User: The target is the NEDD8-conjugating enzyme Ubc12 from Xenopus laevis: MIKLFSLKQQKKEEESAGGTKGSSKKASAAQLRIQKDITELNLPKTCEIEFSDHDDLLNFKLVICPDEGFYKGGKFVFSFKVGQGYPHDPPKVKCETMVYHPNIDLEGNVCLNILREDWKPVLTINSIIYGLQYLFLEPNPEDPLNKEAAEVLQNNRRLFEQNVQRSMRGGYIGSTYFERCLK

The starting nanobody is: QVQLQESGGGLVQAGGSLRLSCTTSGFTFILYELSWFRQAPGEEREFVGAIIAEDGNTYYADSVKGRFTISRDNAKNTFYLQMNSLKTEDTAVYYCAAVDLFKPRSSVEYYWGQGTQVTVSS

Folding the sequences together gives this model.
Amino acid sequence: MIKLFSLKQQKKEEESAGGTKGSSKKASAAQLRIQKDITELNLPKTCEIEFSDHDDLLNFKLVICPDEGFYKGGKFVFSFKVGQGYPHDPPKVKCETMVYHPNIDLEGNVCLNILREDWKPVLTINSIIYGLQYLFLEPNPEDPLNKEAAEVLQNNRRLFEQNVQRSMRGGYIGSTYFERCLK
Amino acid sequence: QVQLQESGGGLVQAGGSLRLSCTTSGFTFILYELSWFRQAPGEEREFVGAIIAEDGNTYYADSVKGRFTISRDNAKNTFYLQMNSLKTEDTAVYYCAAVDLFKPRSSVEYYWGQGTQVTVSS
């Protein structure tokens, strides 16, 4: 896995040296925009991005390790798949870590308005990362993907906190087993 | 609660410049898209431009591109519309507006200012 700093350094060196000496490969609009977005990222200390291939910026992982709030001490992995319609279409984002969260369902679908109806081409990968981090700081019980988690948050905040902690340590919440996801 | 207040409107000659301000309170400024709209008499309210508070990225209606610039000051919870090369067709009531970008699953709902009149004379 390739870390963001190493990727930025390599891309900077390629720009200085004129890129890939006479390469005939034509970058798509999506590839050009995602390269710009990635090289301009300034991640919070709680976030890390990983690439499997330094020539494939359209597919990458985001790791969020919250350091405050209900999810403090957890490790949550998100996959990003950036299509050829980017930036007119948003990336497809899925939570790969099973998490007890009102806005993330047990299949890893993420409810964040800018990933769907409120996406705009002026938004960037950094905008999405900011939004995902915010979901862990302020889980929202209104119009949830996980109704059970939302009802607990709404009605019994202490139980919600206990359920989150149990799920992150590995255990059952009701009939659902959550695998350990501590940092 | 949430409040937006425009200022800086007035009378200006065609070709001139004017700067509008919108001061905000009652919400976490950095989480919002901040917009300007305008409405001429007898017409529907039209989008002018917007800025993403977090990163400062902007976008504009075609009719104002190259003439209008939006900026913000996160420390003052304030954003601005710099209008240059004004035309008589820019005459309108200008409104500032804000919308939360990071709602998990809510209908988009703008918060609106009260409006400020801009009149461009020939």
């Amino acid at each position: 896995m390739i870390k963001l700093f190493s990727l930025k350094q390599q891309k900077k060196e390629e720009e200085s040296a004129g890129g890939t000496k006479g390469s005939s490969k034509k970058a798509s609009a999506a590839q050009l925009r995602i390269q710009k977005d990635i090289t301009e990222l300034n991640l919070p200390k709680t976030c890390e991005i990983e690439f499997s291939d330094h020539d494939d910026l359209l597919n990458f992982k985001l790791v969020i390790c919250p350091d405050e709030g209900f999810y403090k001490g957890g490790k949550f992995v998100f996959s990003f798949k950036v299509g050829q319609g980017y930036p007119h279409d948003p990336p497809k984002v899925k939570c790969e870590t099973m998490v007890y969260h009102p806005n993330i369902d047990l299949e890893g679908n993420v409810c964040l308005n800018i990933l769907r109806e409120d996406w705009k081409p002026v938004l960037t990968i950094n905008s999405i990362i900011y939004g995902l981090q915010y979901l862990f700081l302020e889980p929202n019980p209104e119009d949830p993907l996980n109704k059970e988690a939302a009802e607990v948050l709404q009605n019994n905040r202490r139980l919600f906190e206990q359920n989150v902690q149990r799920s992150m340590r590995g255990g059952y919440i009701g009939s659902t087993y959550f695998e350990r996801c501590l940092k | 609660q949430v409040q937006l207040q425009e200022s800086g409107g007035g009378l200006v000659q065609a070709g001139g410049s004017l700067r509008l301000s919108c001061t905000t309170s009652g919400f976490t400024f950095i989480l919002y898209e901040l917009s300007w709209f305008r409405q001429a008499p007898g017409e529907e309210r039209e989008f002018v431009g917007a800025i993403i508070a977090e990163d400062g990225n902007t976008y504009y209606a075609d009719s104002v591109k190259g003439r209008f610039t939006i900026s913000r000051d996160n420390a003052k919870n304030t954003f601005y519309l710099q209008m240059n090369s004004l035309k008589t067709e820019d005459t309108a009531v200008y409104y500032c507006a804000a919308v939360d970008l990071f709602k998990p699953r809510s209908s988009v709902e703008y918060y609106w200012g009260q409006g400020t009149q801009v009149t461009v004379s020939s």

Where is the site?

Expert: It spans helical target residues, including N113, I114, N126, Y130 and Y134, and loop residues, including D118, K120, V122, L123 and E142. Numbering runs sequentially along each chain, without an antibody scheme. All structures and outcomes here are computed, and none is measured.

User: How does the nanobody's L101I variant bind compared with the start?

Expert: More tightly, by prediction, so it becomes the best design so far. The start cannot be placed reliably on the target, while the variant can. Its I101, in CDR3, only grazes target I114 and L123, so the contacts do little to explain the gain.

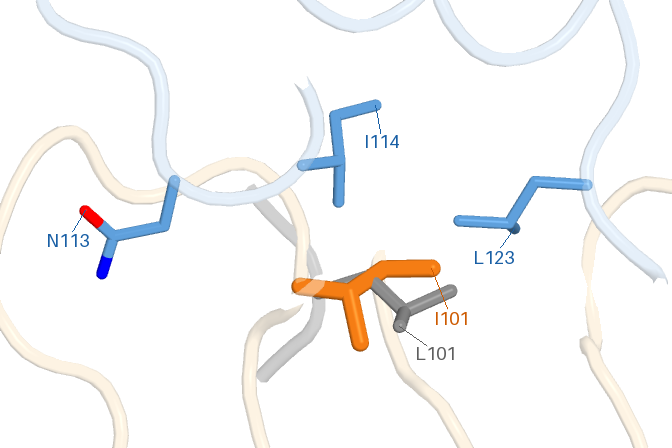
L101I near target N113, I114 and L123, with the old side chain gray, the new one orange and target residues blue. These views use one predicted model apiece and draw its polar contacts as dashes; some don't hold up in repeat predictions, and the text doesn't count them.

User: Do L31Y, K103R and R105S together reduce affinity?

Expert: Yes, predicted affinity falls sharply, and they are dropped. Beforehand, L31 in CDR1 rests against target Y130 and Y134. In CDR3, K103 brushes target N113, N140 and E142, and the R105 backbone hydrogen-bonds to N113. The variant has no dependable pose, and no single substitution can be blamed.

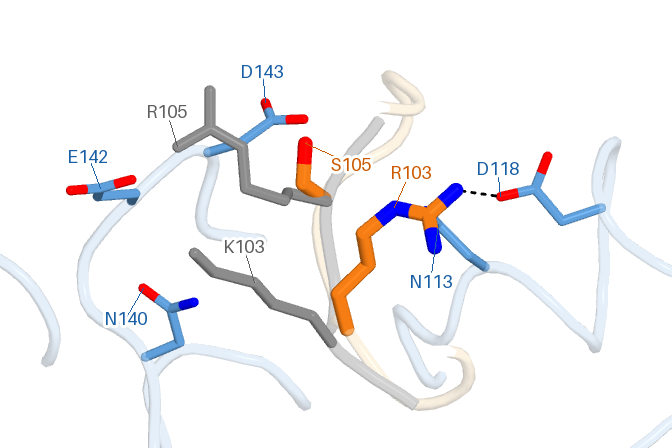
R105S and K103R with target N113, D118, N140, E142 and D143.

User: Up, down or flat: how do I30L, D55F and N57Q affect binding?

Expert: Far down in the prediction, so the L101I design stays. There, binder I30 skims target Y130, while in CDR2, D55 skims target T124 and S127 and N57 lies against V122. The variant's placement is uncertain. Larger side chains may crowd CDR2, but this round cannot separate the substitutions.

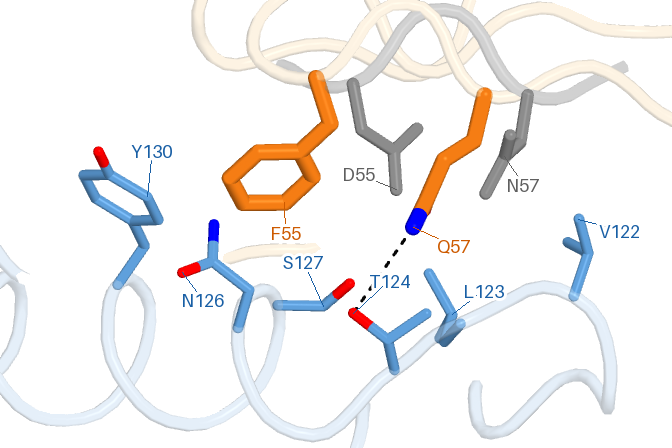
N57Q and D55F with target V122, T124 and S127.

User: Would N57D alone raise or lower binding?

Expert: It is expected to lower it greatly, and is not kept. Binder N57 sits against target V122, whereas the aspartate variant finds no convincing pose. The side chains are similar in size, which suggests that a negative charge is unwelcome beside this hydrophobic residue.

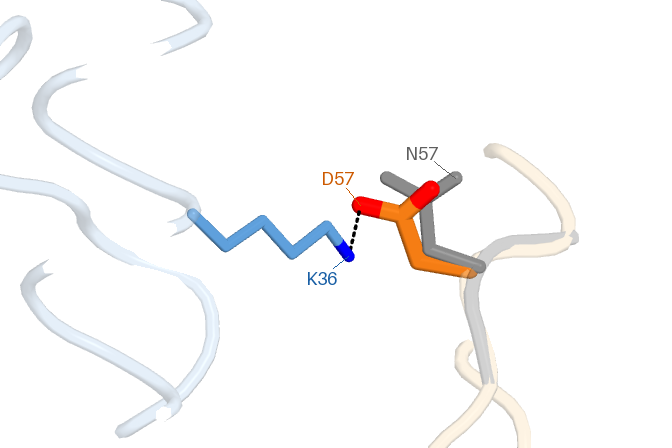
N57D near target K36, with the old binder laid onto the new pose.

User: How does R105S alone compare with the best design so far?

Expert: It is predicted to bind about equally well, so R105 stays. Serine keeps the backbone hydrogen bond to target N113 and adds one to R116; such bonds need no particular side chain. Elsewhere, packing against target E117 and D118 appears, packing against V122 and C111 is lost, and binder E33 nears the like-charged target D118.

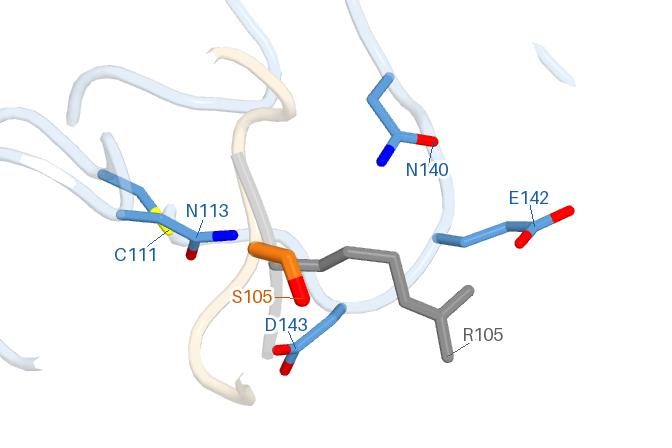
R105S with target C111, N113, N140, E142 and D143.

User: Does combining L31Y, I101L and K103R reduce affinity?

Expert: No, modelled affinity increases, and all three carry forward. Binder L101 packs against target I114 and L123, and its backbone bonds to N113. Binder R103 also bonds to N113 through its backbone and forms a salt bridge with target D118. Binder Y31 keeps contact with target Y134 but loses Y130.

L31Y and K103R fare badly in round two, alongside I101 and S105, so context seems to matter. Even leucine, the starting residue at 101, looks well seated in this company.

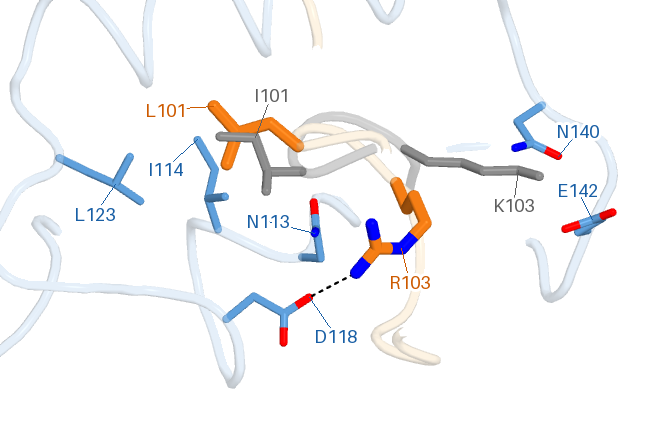
K103R and I101L with target N113, I114, D118 and L123.

User: Is binding up, down or flat with V108R?

Expert: Up, as computed, making this the best design so far. Valine at this CDR3 position hardly reaches target D118, while the longer, positive arginine forms a salt bridge with it, a likely source of the gain. Hydrogen bonds also appear from binder N57 to the target's V122 backbone and from binder D100 to target Y134, although some other CDR3 contacts go.

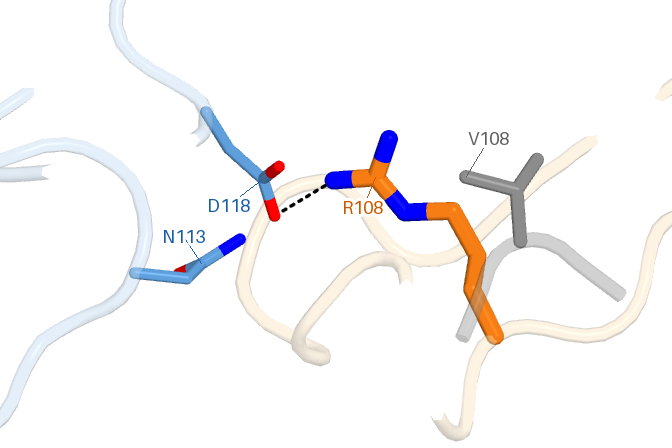
V108R near target N113 and D118, with the old binder laid onto the new pose.

User: Would E33D with R105S raise or lower binding?

Expert: Lower it steeply, the prediction says, so neither is kept. Binder E33 in CDR1 has a salt bridge with target K120, and binder R105 now has one with target D118. The variant has no reliable placement. Since R105S alone is tolerated in round five, aspartate may be too short to reach K120, though E33D is not isolated here.

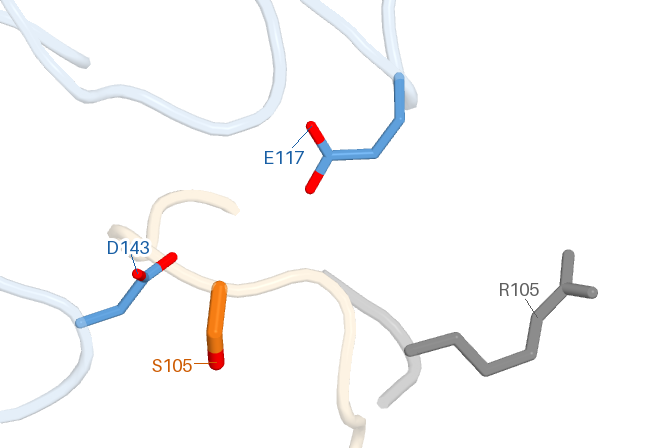
R105S near target E117 and D143, with the old binder laid onto the new pose.

User: How does the R105P variant bind?

Expert: Much like the best design so far in the model, and it is not adopted. Proline gives up both the salt bridge and the backbone hydrogen bond to target D118. Binder R103 gains contacts with target Y134 and E138, which may compensate.

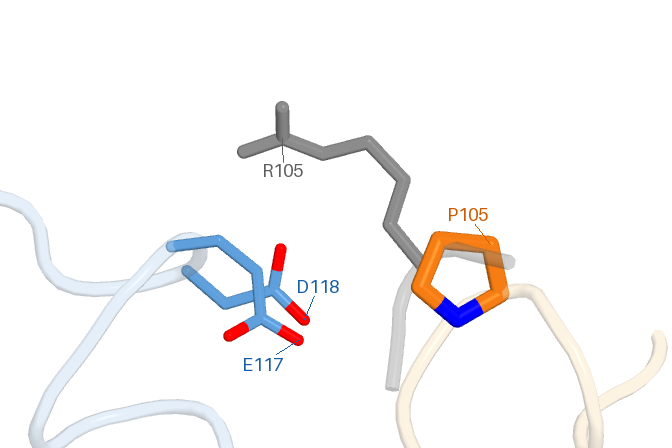
R105P with target E117 and D118.

User: Do Y31V and E54I reduce affinity?

Expert: No, predicted affinity rises, and both are kept. In CDR2, E54 hydrogen-bonds to target N126 and leans on Y130. I54 packs against both, and binder D55 picks up a bond to N126. Binder V31 loses the tyrosine's contact with target Y134. A hydrophobic residue may suit the Y130 ring better than a charged one, but either substitution could contribute.

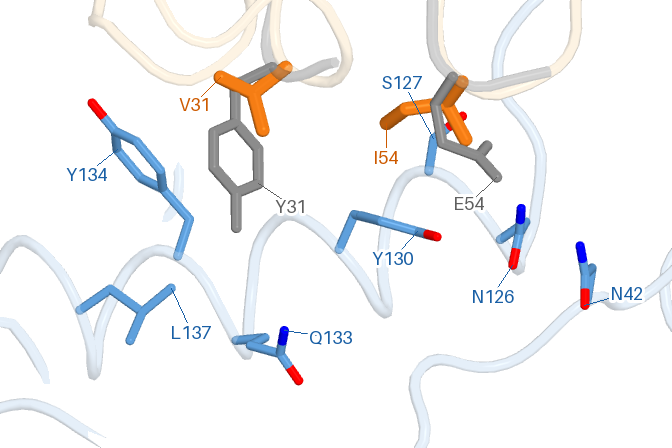
E54I and Y31V with target N126, Y130 and Y134.

User: Up, down or flat for I54V, D100M and R105H?

Expert: Down, by prediction, so the set is left behind. Binder V54 keeps target Y130 but loses N126. Binder M100 packs against target Y134 without the aspartate's hydrogen bond, and H105 trades bonds with target E117 and D118 for one with E142. Binder D55 and N57 also lose their hydrogen bonds to target T124, N126 and V122. A looser CDR2 may explain the decline, whichever substitution causes it.

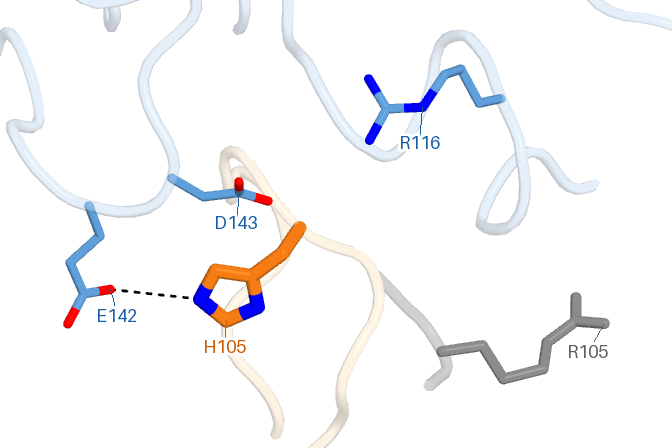
R105H near target R116, E142 and D143, with the old binder laid onto the new pose.

User: Would R105S raise or lower binding in the present design?

Expert: Neither; binding is expected to stay about level, and R105 remains. Serine still hydrogen-bonds to target D118 through its backbone and side chain. That may offset the loss of the salt bridges from binder R105 and R108 to the same residue.

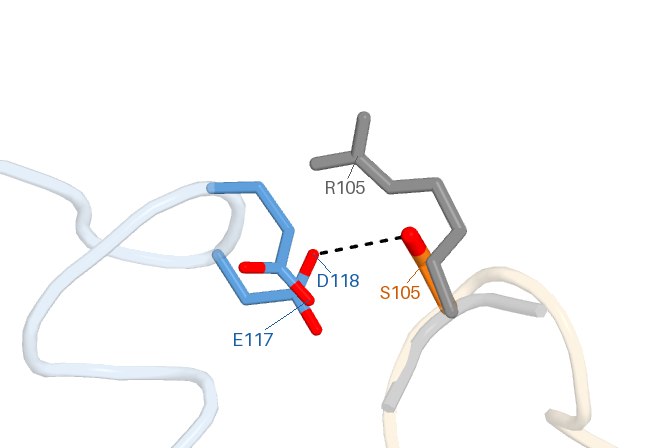
R105S with target E117 and D118.

User: How does I54F compare with the best design so far?

Expert: It is predicted to bind far more weakly, so I54 stays. Phenylalanine still lies against target N126 and Y130, but binder D55 loses its hydrogen bonds to target T124 and N126, and binder Y59 loses its bond to target K120. The bulky ring plausibly displaces CDR2, at a cost that new contacts elsewhere do not repay.

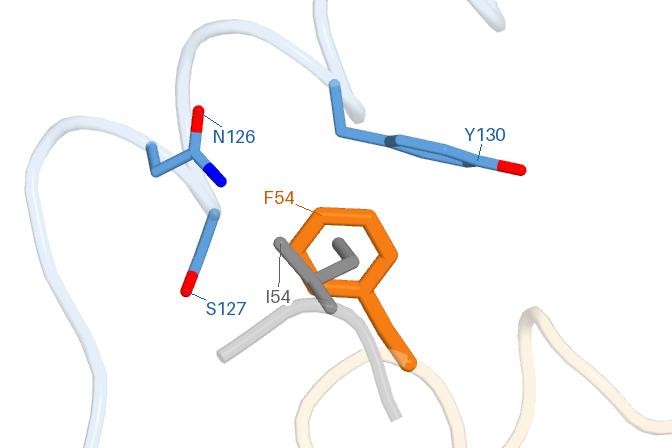
I54F with target N126, S127 and Y130.

User: Does D100H reduce affinity?

Expert: No, computed affinity rises slightly, and the substitution is kept. Histidine at this CDR3 position preserves the hydrogen bond to target Y134 and adds packing against it. Binder Y59, L101 and P104 lose packing against target K120, I114 and N113 respectively, perhaps limiting the gain.

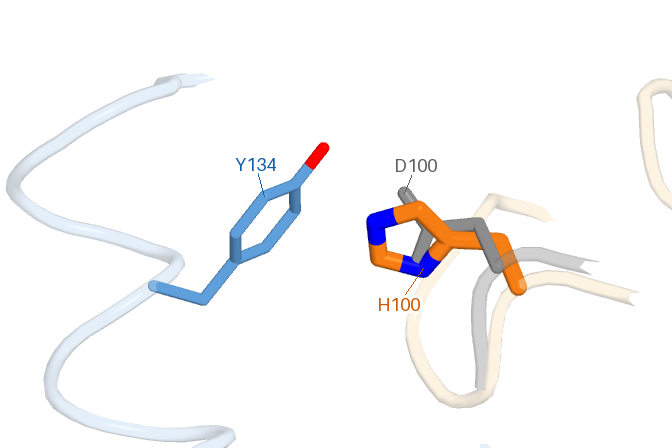
D100H with target Y134.

User: Which design is best overall?

Expert: The one carrying L31V, E54I, D100H, K103R and V108R, which is predicted to bind far better than the start: QVQLQESGGGLVQAGGSLRLSCTTSGFTFIVYELSWFRQAPGEEREFVGAIIAIDGNTYYADSVKGRFTISRDNAKNTFYLQMNSLKTEDTAVYYCAAVHLFRPRSSREYYWGQGTQVTVSS

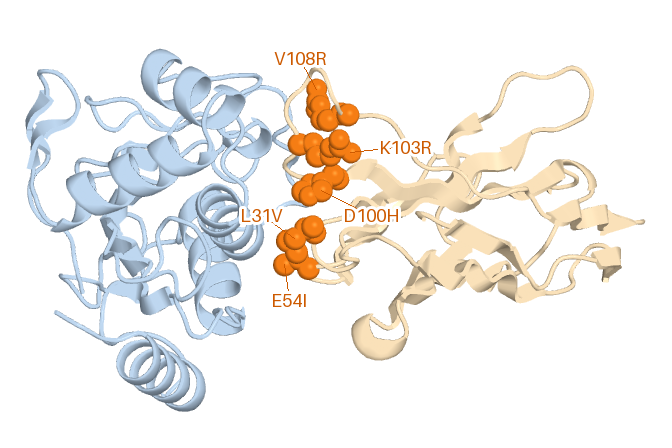
The final complex, with the target pale blue, the binder pale orange and side chains that differ from the start as orange spheres.

User: What does this target want from a binder?

Expert: The predictions favor a hydrophobic center with polar contacts around it. In CDR3, F102, which is never varied, nestles among target L112, I114, Y130, G131 and Y134, while binder L101 meets target L123 and bonds to N113 through its backbone. Arginine is favored at binder position 108, opposite target D118, and histidine slightly at 100, where it both bonds to and packs against target Y134.

In CDR2, the favored design has I52 against target V122 and L123, and a medium-sized hydrophobic residue at 54 against target N126 and Y130. Binder D55, N57 and Y59 supply hydrogen bonds along the target stretch from K120 to N126, and E33 in CDR1 pairs with K120. Binder position 105 is more forgiving, accepting serine or proline as single substitutions.

The predictions argue against a bulky ring at binder position 54 and a negative charge at 57. Less certainly, because those substitutions come in groups, they also disfavor shortening E33 or enlarging D55 and N57.